Designing a minibinder against a Sphingomonadales thioesterase domain

The surface our binder covers runs from a group of helices, across an exposed strand, and out to a positively charged loop. It belongs to a thioesterase domain-containing protein from Sphingomonadales. Every structure and every effect on binding here comes from a prediction model, with nothing measured at the bench.

Here is the target: MSEFPMALASGTFRLDAALDDRTRLSCRSEPRSGSEAHPIFAFVAALRGAGTSIETLCSLCGCSIADGPVLASCDIQYLAPMPVEQTYRVDARIAERIEKPSRRFGQAVHAFVEFSIGRGEDECARVRLHIIMPRSADHG

And here is the 63-residue starting binder, our first lead: QKGKLTIKLPGGFSIVLIDEDEEDPYEEYPNAVPLKPKKKYAALFFDKNGKQITEKPFYLEIQ

Here is the predicted structure of the unmutated complex.
Amino acid sequence: MSEFPMALASGTFRLDAALDDRTRLSCRSEPRSGSEAHPIFAFVAALRGAGTSIETLCSLCGCSIADGPVLASCDIQYLAPMPVEQTYRVDARIAERIEKPSRRFGQAVHAFVEFSIGRGEDECARVRLHIIMPRSADHG
Amino acid sequence: QKGKLTIKLPGGFSIVLIDEDEEDPYEEYPNAVPLKPKKKYAALFFDKNGKQITEKPFYLEIQ
């Protein structure tokens, strides 16, 4: 399991109309006129629907959540509408793991994690996260 | 200074995630936000012209 790309456990995300309604109100967005949820739900689905915790992700990369990982970027590719009142499958993989020098941490792991958000056979969105994980240089 | 992460949305809209709990967390990575279990981010929504639409932060929680 130390080879990359590394598949992660799948998860699910339920997108209720009520959740979308509350989100749109909070963001001062227009009310939904049809079935299509607010585009933020691709990101929300990736983070809330993931089958692998942030702690486990760090561990799989040889790092620890206690060392303070950060999210450096999030890029979303929109492929199809995400209707409300649907349950989405959330598939994920660690596409790349690269260790680099870091002025602050000595060494840091850069992980690129890719999510696919879909329903049935249709892929609705792809989310790519760039996560930076301090690598402990604790050698006693 | 707080970390800010911009997420682009369709139609030129964007969301900026802010970690309101960190004062000056990452000089080397100034646009990054912490990843912690059950972290809530304040999110601000912007239109295609860069005008903030959100009057109050919308909060997003991760696992």

Each mutant is built on the current lead and compared with it, and mutations are always on the binder.

1. We begin with L9A, in the first strand, where leucine only grazes target H38, P39, I40 and Y78. Introduce L9A and what you get is a predicted decline in binding. Alanine rests on target Y78, while target P39 trades binder P10 for F13. The leucine may help position its neighbours.

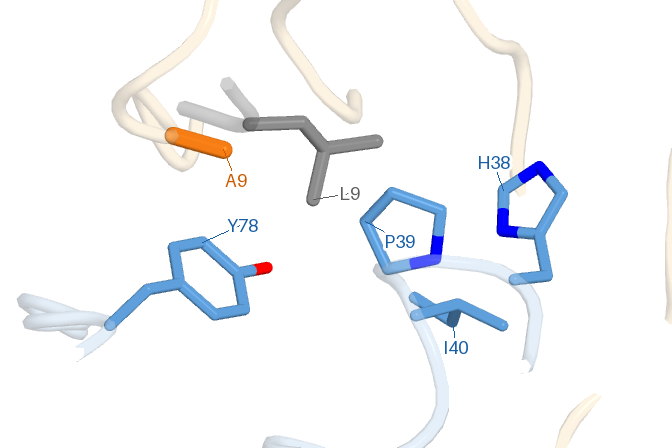
L9A beside target H38, P39, I40 and Y78, with the old side chain gray, the new one orange and the target blue. The close-ups each come from a single predicted structure, whose polar contacts are dashed; the text follows the consensus of the predictions, so the two can differ.

2. I7H changes an isoleucine of the same strand that lies against target F43, C74 and I76. Predicted binding is down versus the current lead. Histidine hydrogen-bonds to the C74 backbone but leaves F43 and I76, and that bond probably cannot repay the lost hydrophobic contact.

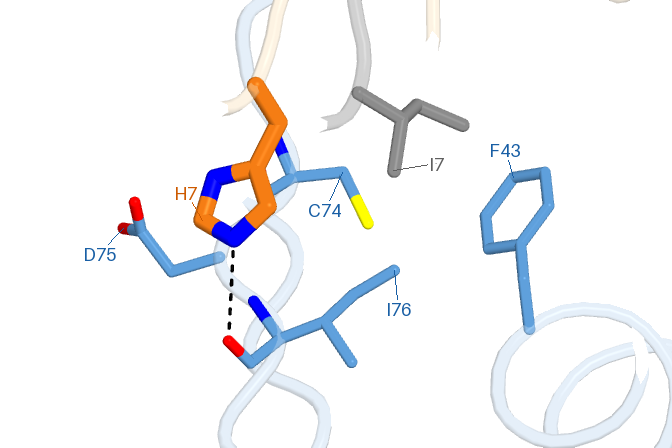
I7H with target F43, C74, D75 and I76.

3. Now we pair L9R, at that lightly touching leucine, with F58E, in a loop where phenylalanine covers target T23, S26, C27 and I40. After both, the binder is predicted to show a large loss in affinity. Arginine takes over target P39 and Y78 from binder P10. Glutamate hydrogen-bonds to S26 and keeps C27, but gives up T23 and I40. Charge may suit these largely nonpolar spots poorly, though we cannot divide the blame.

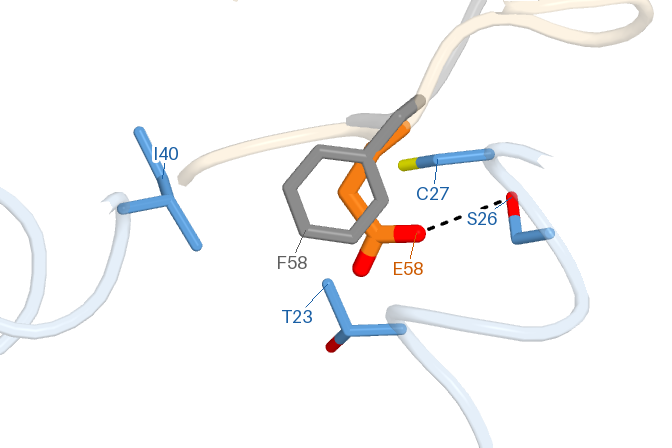
F58E with target T23, S26, C27 and I40.

4. T54S trims a loop threonine that brushes target S26 and C27. For T54S, the model expects binding to hold. Serine skims the same residues and target R28, so the missing methyl group seems to matter little. We keep the current lead.

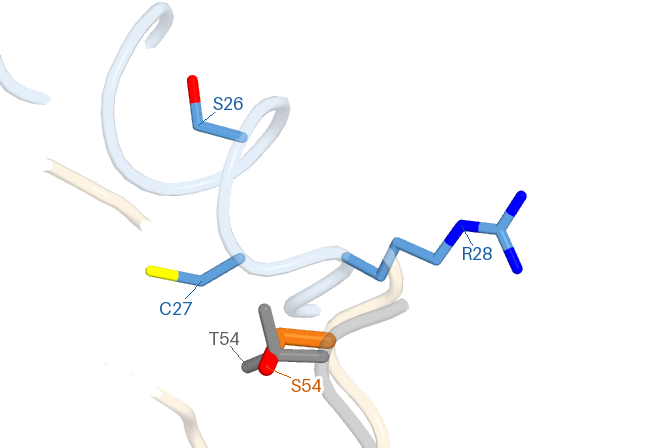
T54S near target S26, C27 and R28.

5. E28N replaces a loop glutamate that hydrogen-bonds to target S102 and the backbone of R103 and R104. Carrying E28N, the modelled complex appears about as stable as the current lead, which stays. Yet asparagine makes no lasting contact with the target. Perhaps water satisfies those polar groups nearly as well as the glutamate does.

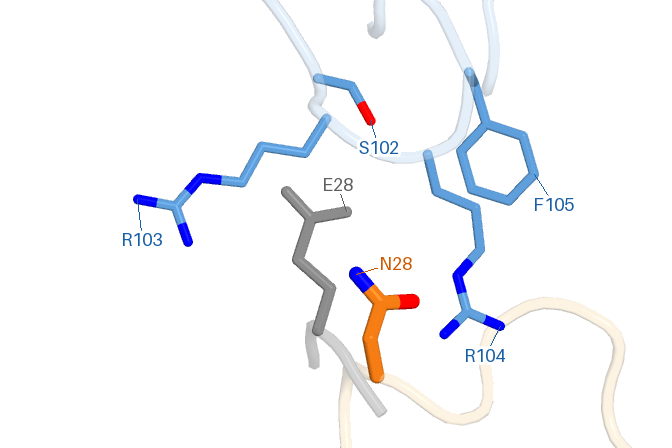
E28N with target S102, R103, R104 and F105.

6. L9E returns to the first-strand leucine, and L35V shortens a loop leucine nestled against target I54, P69, V70 and I131. Given both, the model would expect greatly diminished binding. The binder shifts, and E9 meets target Y78 as binder P10 loses it. Valine preserves a backbone hydrogen bond to P69 and picks up target L71, but no longer reaches I131. The shorter reach, the new charge or both could be responsible.

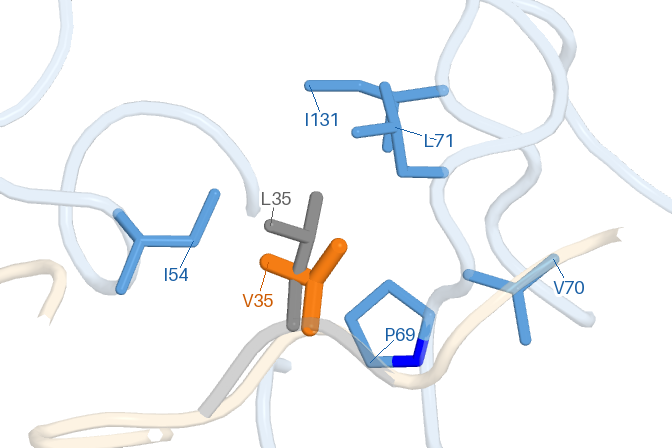
L35V among target I54, P69, V70, L71 and I131.

7. Y26F takes the hydroxyl off a loop tyrosine resting on target V70, R104 and F105. Introduce it and you get essentially no shift in predicted binding, so we leave it behind. The ring keeps V70 and F105 and exchanges R104 for target A108, I132 and P134, apparently an even trade.

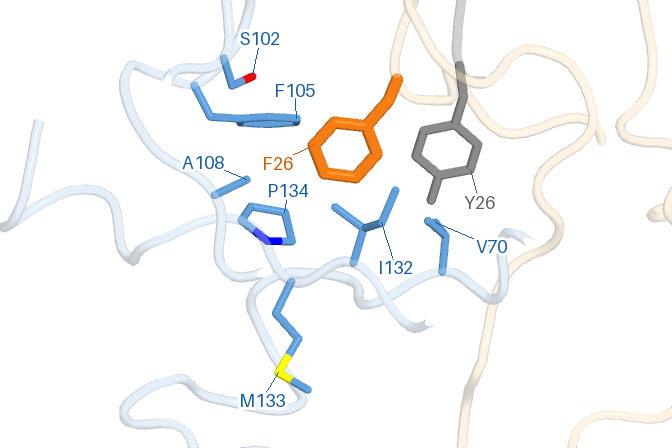
Y26F, with the old binder laid onto the new pose, near target V70, F105, A108, I132 and P134.

8. Next come L5Y and N31V. L5, in the first strand, sits on target L71 and S73, while loop residue N31 lightly meets target L71 and A72. With these on the binder, predicted binding is far down versus the current lead. The model cannot place this mutant reliably, so we have no contacts to explain the loss or to assign it to either mutation.

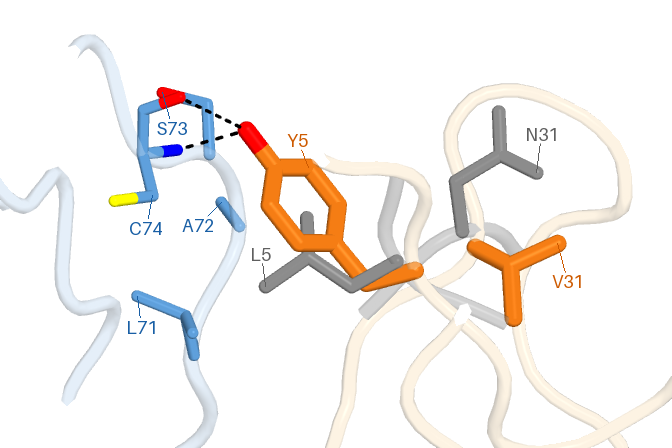
L5Y and N31V with target L71, A72, S73 and C74.

9. I53K changes a loop isoleucine that leans on target R28. After I53K, the binder is expected to show a gain in affinity, and this mutant becomes the current lead. Lysine hardly touches target C27 and R28, so the contacts do not explain the gain, particularly with one positive charge arriving near another.

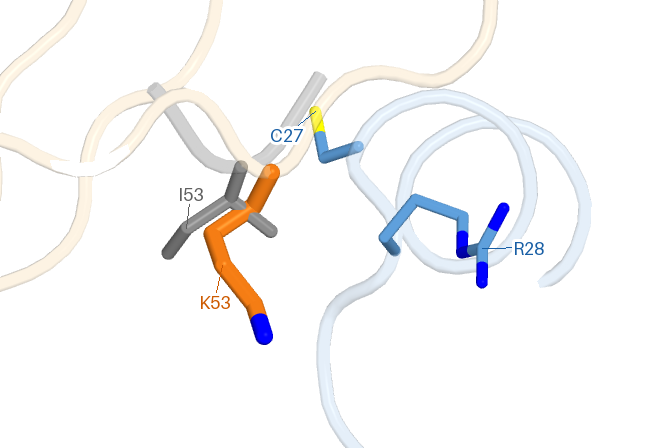
I53K beside target C27 and R28.

10. L9T and P10V alter first-strand neighbours: leucine now touches target I40, and proline lies on target P39 and Y78. For this pair, the model expects binding to fall. Threonine contacts target I76 and Y78, valine contacts target Q77, and binder K8 and V10 both form backbone hydrogen bonds with I76. The added strand pairing apparently fails to make up for the original side chains, though neither mutation is tested alone.

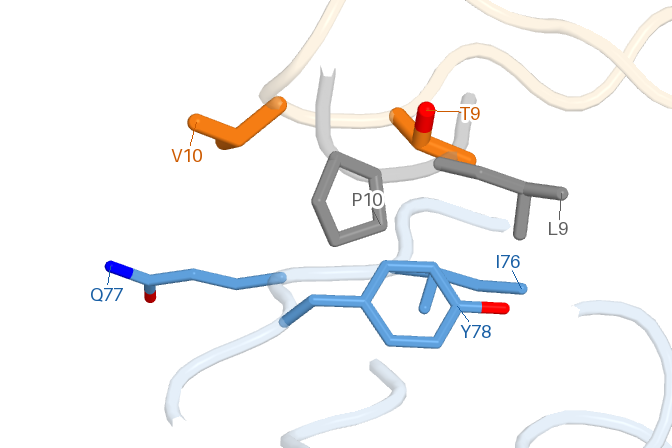
L9T and P10V, with the old binder overlaid on the new pose, beside target I76, Q77 and Y78.

11. E61P sits in the loop near the binder's C-terminus, where glutamate just reaches target R48. Carrying E61P, the modelled complex appears more stable than the current lead, and we carry it forward. Proline settles against target L19, F41 and V44, and its backbone hydrogen-bonds to R48. The ring probably covers an unused hydrophobic patch, and may also stiffen the tail.

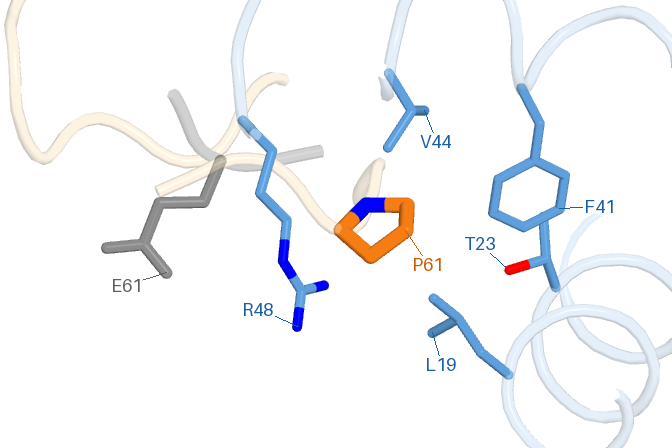
E61P, with the old binder laid onto the new pose, among target L19, T23, F41, V44 and R48.

12. S14E changes a second-strand serine with no lasting target contact. Given S14E, the model would expect binding that is essentially unaltered, and the current lead stands. Glutamate also finds no steady partner on the target, which is presumably why the charge is tolerated.

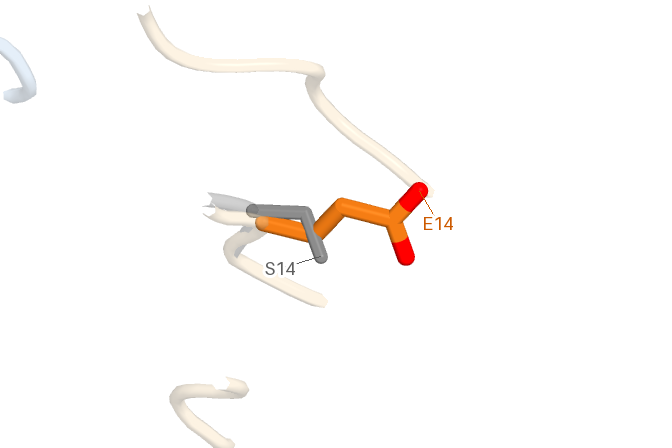
S14E, with no target residue near enough to draw.

13. F58V replaces the loop phenylalanine, which in the current lead lies on target S26 and C27. Introduce F58V and what you get is a decline in computed binding. Valine holds only S26, and binder F45 loses target S29. A small branched side chain seems unable to span this stretch of helix.

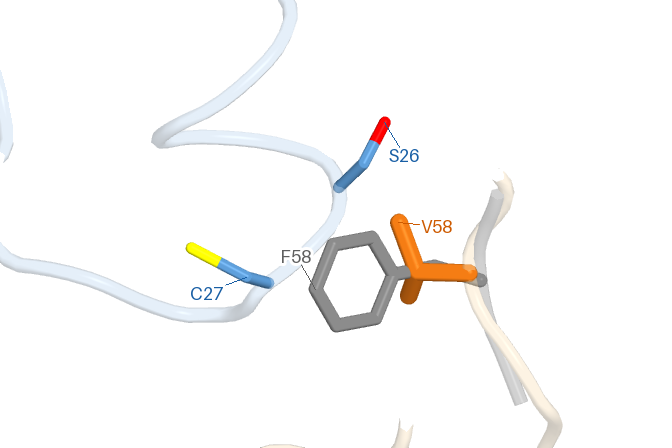
F58V with target S26 and C27.

14. F58A cuts that same ring over target S26 and C27 back to a methyl group. With F58A on the binder, predicted binding is down versus the current lead. Again only S26 remains, and binder F45 leaves target S29. Together with valine, this suggests the position needs reach as well as nonpolar character.

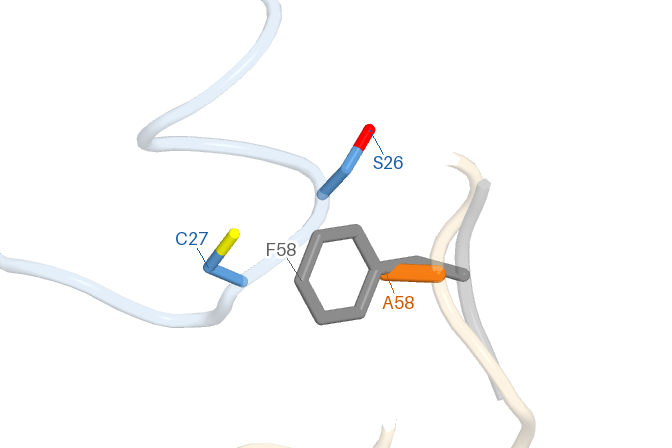
F58A with target S26 and C27.

15. I7W puts tryptophan where the first-strand isoleucine now contacts target I40, F43, C74 and I76. After I7W, the binder is predicted to show a large loss in affinity. Tryptophan touches the same residues, but binder L5 loses target A72 and binder L9 loses target I40. Its bulk may unseat the strand. Recall histidine: neither ring seems to fit as isoleucine does.

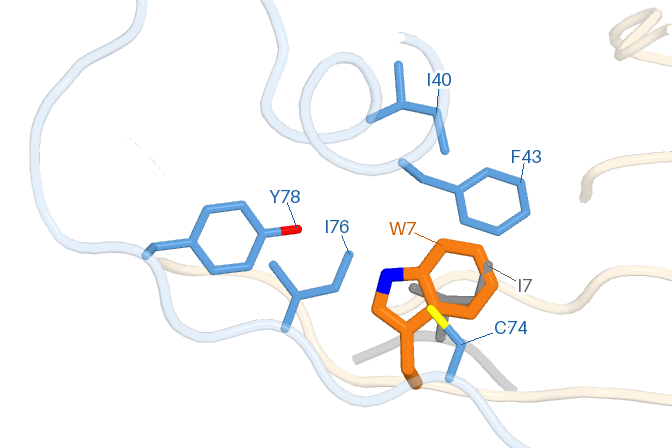
I7W among target I40, F43, C74, I76 and Y78.

16. P61D swaps out the loop proline lying on target L19, F41 and V44. For P61D, the model expects binding to fall. Aspartate merely grazes target R48, as glutamate does here. Both acids leave the hydrophobic patch uncovered, which suggests that covering it matters more than offering the arginine an opposite charge.

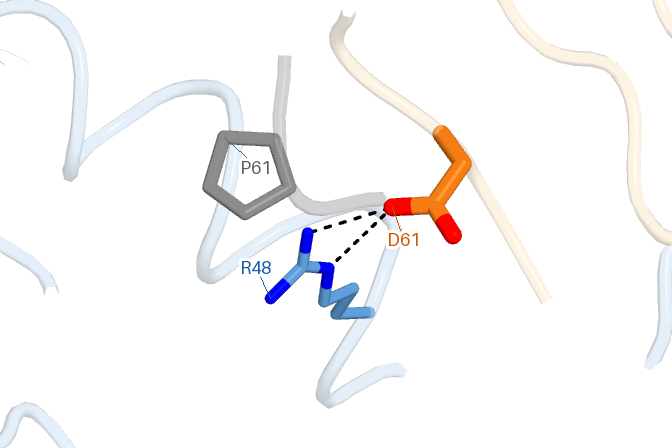
P61D, with the old binder overlaid on the new pose, beside target R48.

17. A32S and P34R share a loop, where alanine rests on target V70 and A72 and proline brushes target P69 and V70. Carrying both, the modelled complex appears more stable, and this mutant becomes the current lead. Serine keeps only V70, arginine skims target G68, P69 and V70, and binder E28 regains a hydrogen bond to the target R104 backbone. These contacts offer no clear explanation, and neither mutation can take the credit alone.

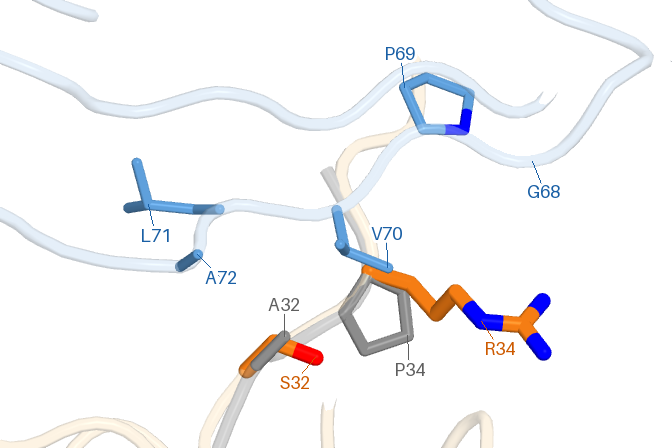
A32S and P34R along target G68, P69, V70, L71 and A72.

That mutant is our best design overall. It carries A32S, P34R, I53K and E61P, its interface is modelled with confidence, and its predicted binding is far better than the starting binder's.

Here is its sequence: QKGKLTIKLPGGFSIVLIDEDEEDPYEEYPNSVRLKPKKKYAALFFDKNGKQKTEKPFYLPIQ

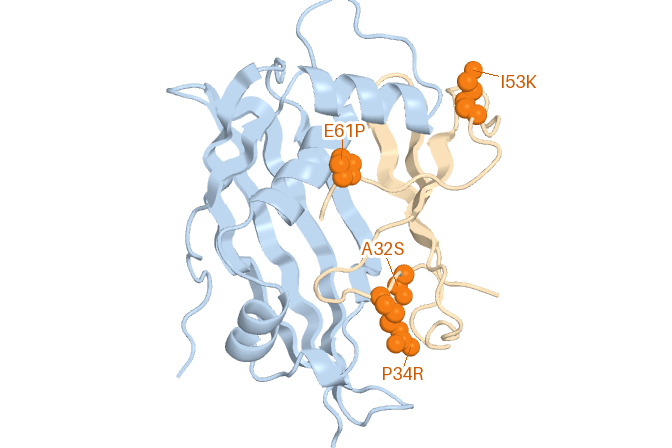
The whole final complex, with the target pale blue, the binder pale orange and the side chains changed by A32S, P34R, I53K and E61P as orange spheres.

So what does this target want? The predictions favor well-fitted nonpolar side chains: isoleucine at binder position 7 against target F43 and C74, leucine at 9 by target P39 and I40, phenylalanine at 58 across target S26 and C27, and proline at 61 on target L19, F41 and V44. Binder L5, P10 and L35 also look worth keeping, although we only see them mutated in pairs, and binder V33 and L35 supply backbone hydrogen bonds to target L71 and P69.

Where contact is light, the predictions favor polar residues: lysine at binder position 53, and serine at 32 together with arginine at 34. Positions 14, 26, 28 and 54 tolerate the substitutions tried. The model's warnings are against histidine or tryptophan at 7, a smaller side chain at 9 or 58, an acid at 61, and probably charge at 9 or 58. It also discourages giving up a snug hydrophobic contact for the sake of a new hydrogen bond.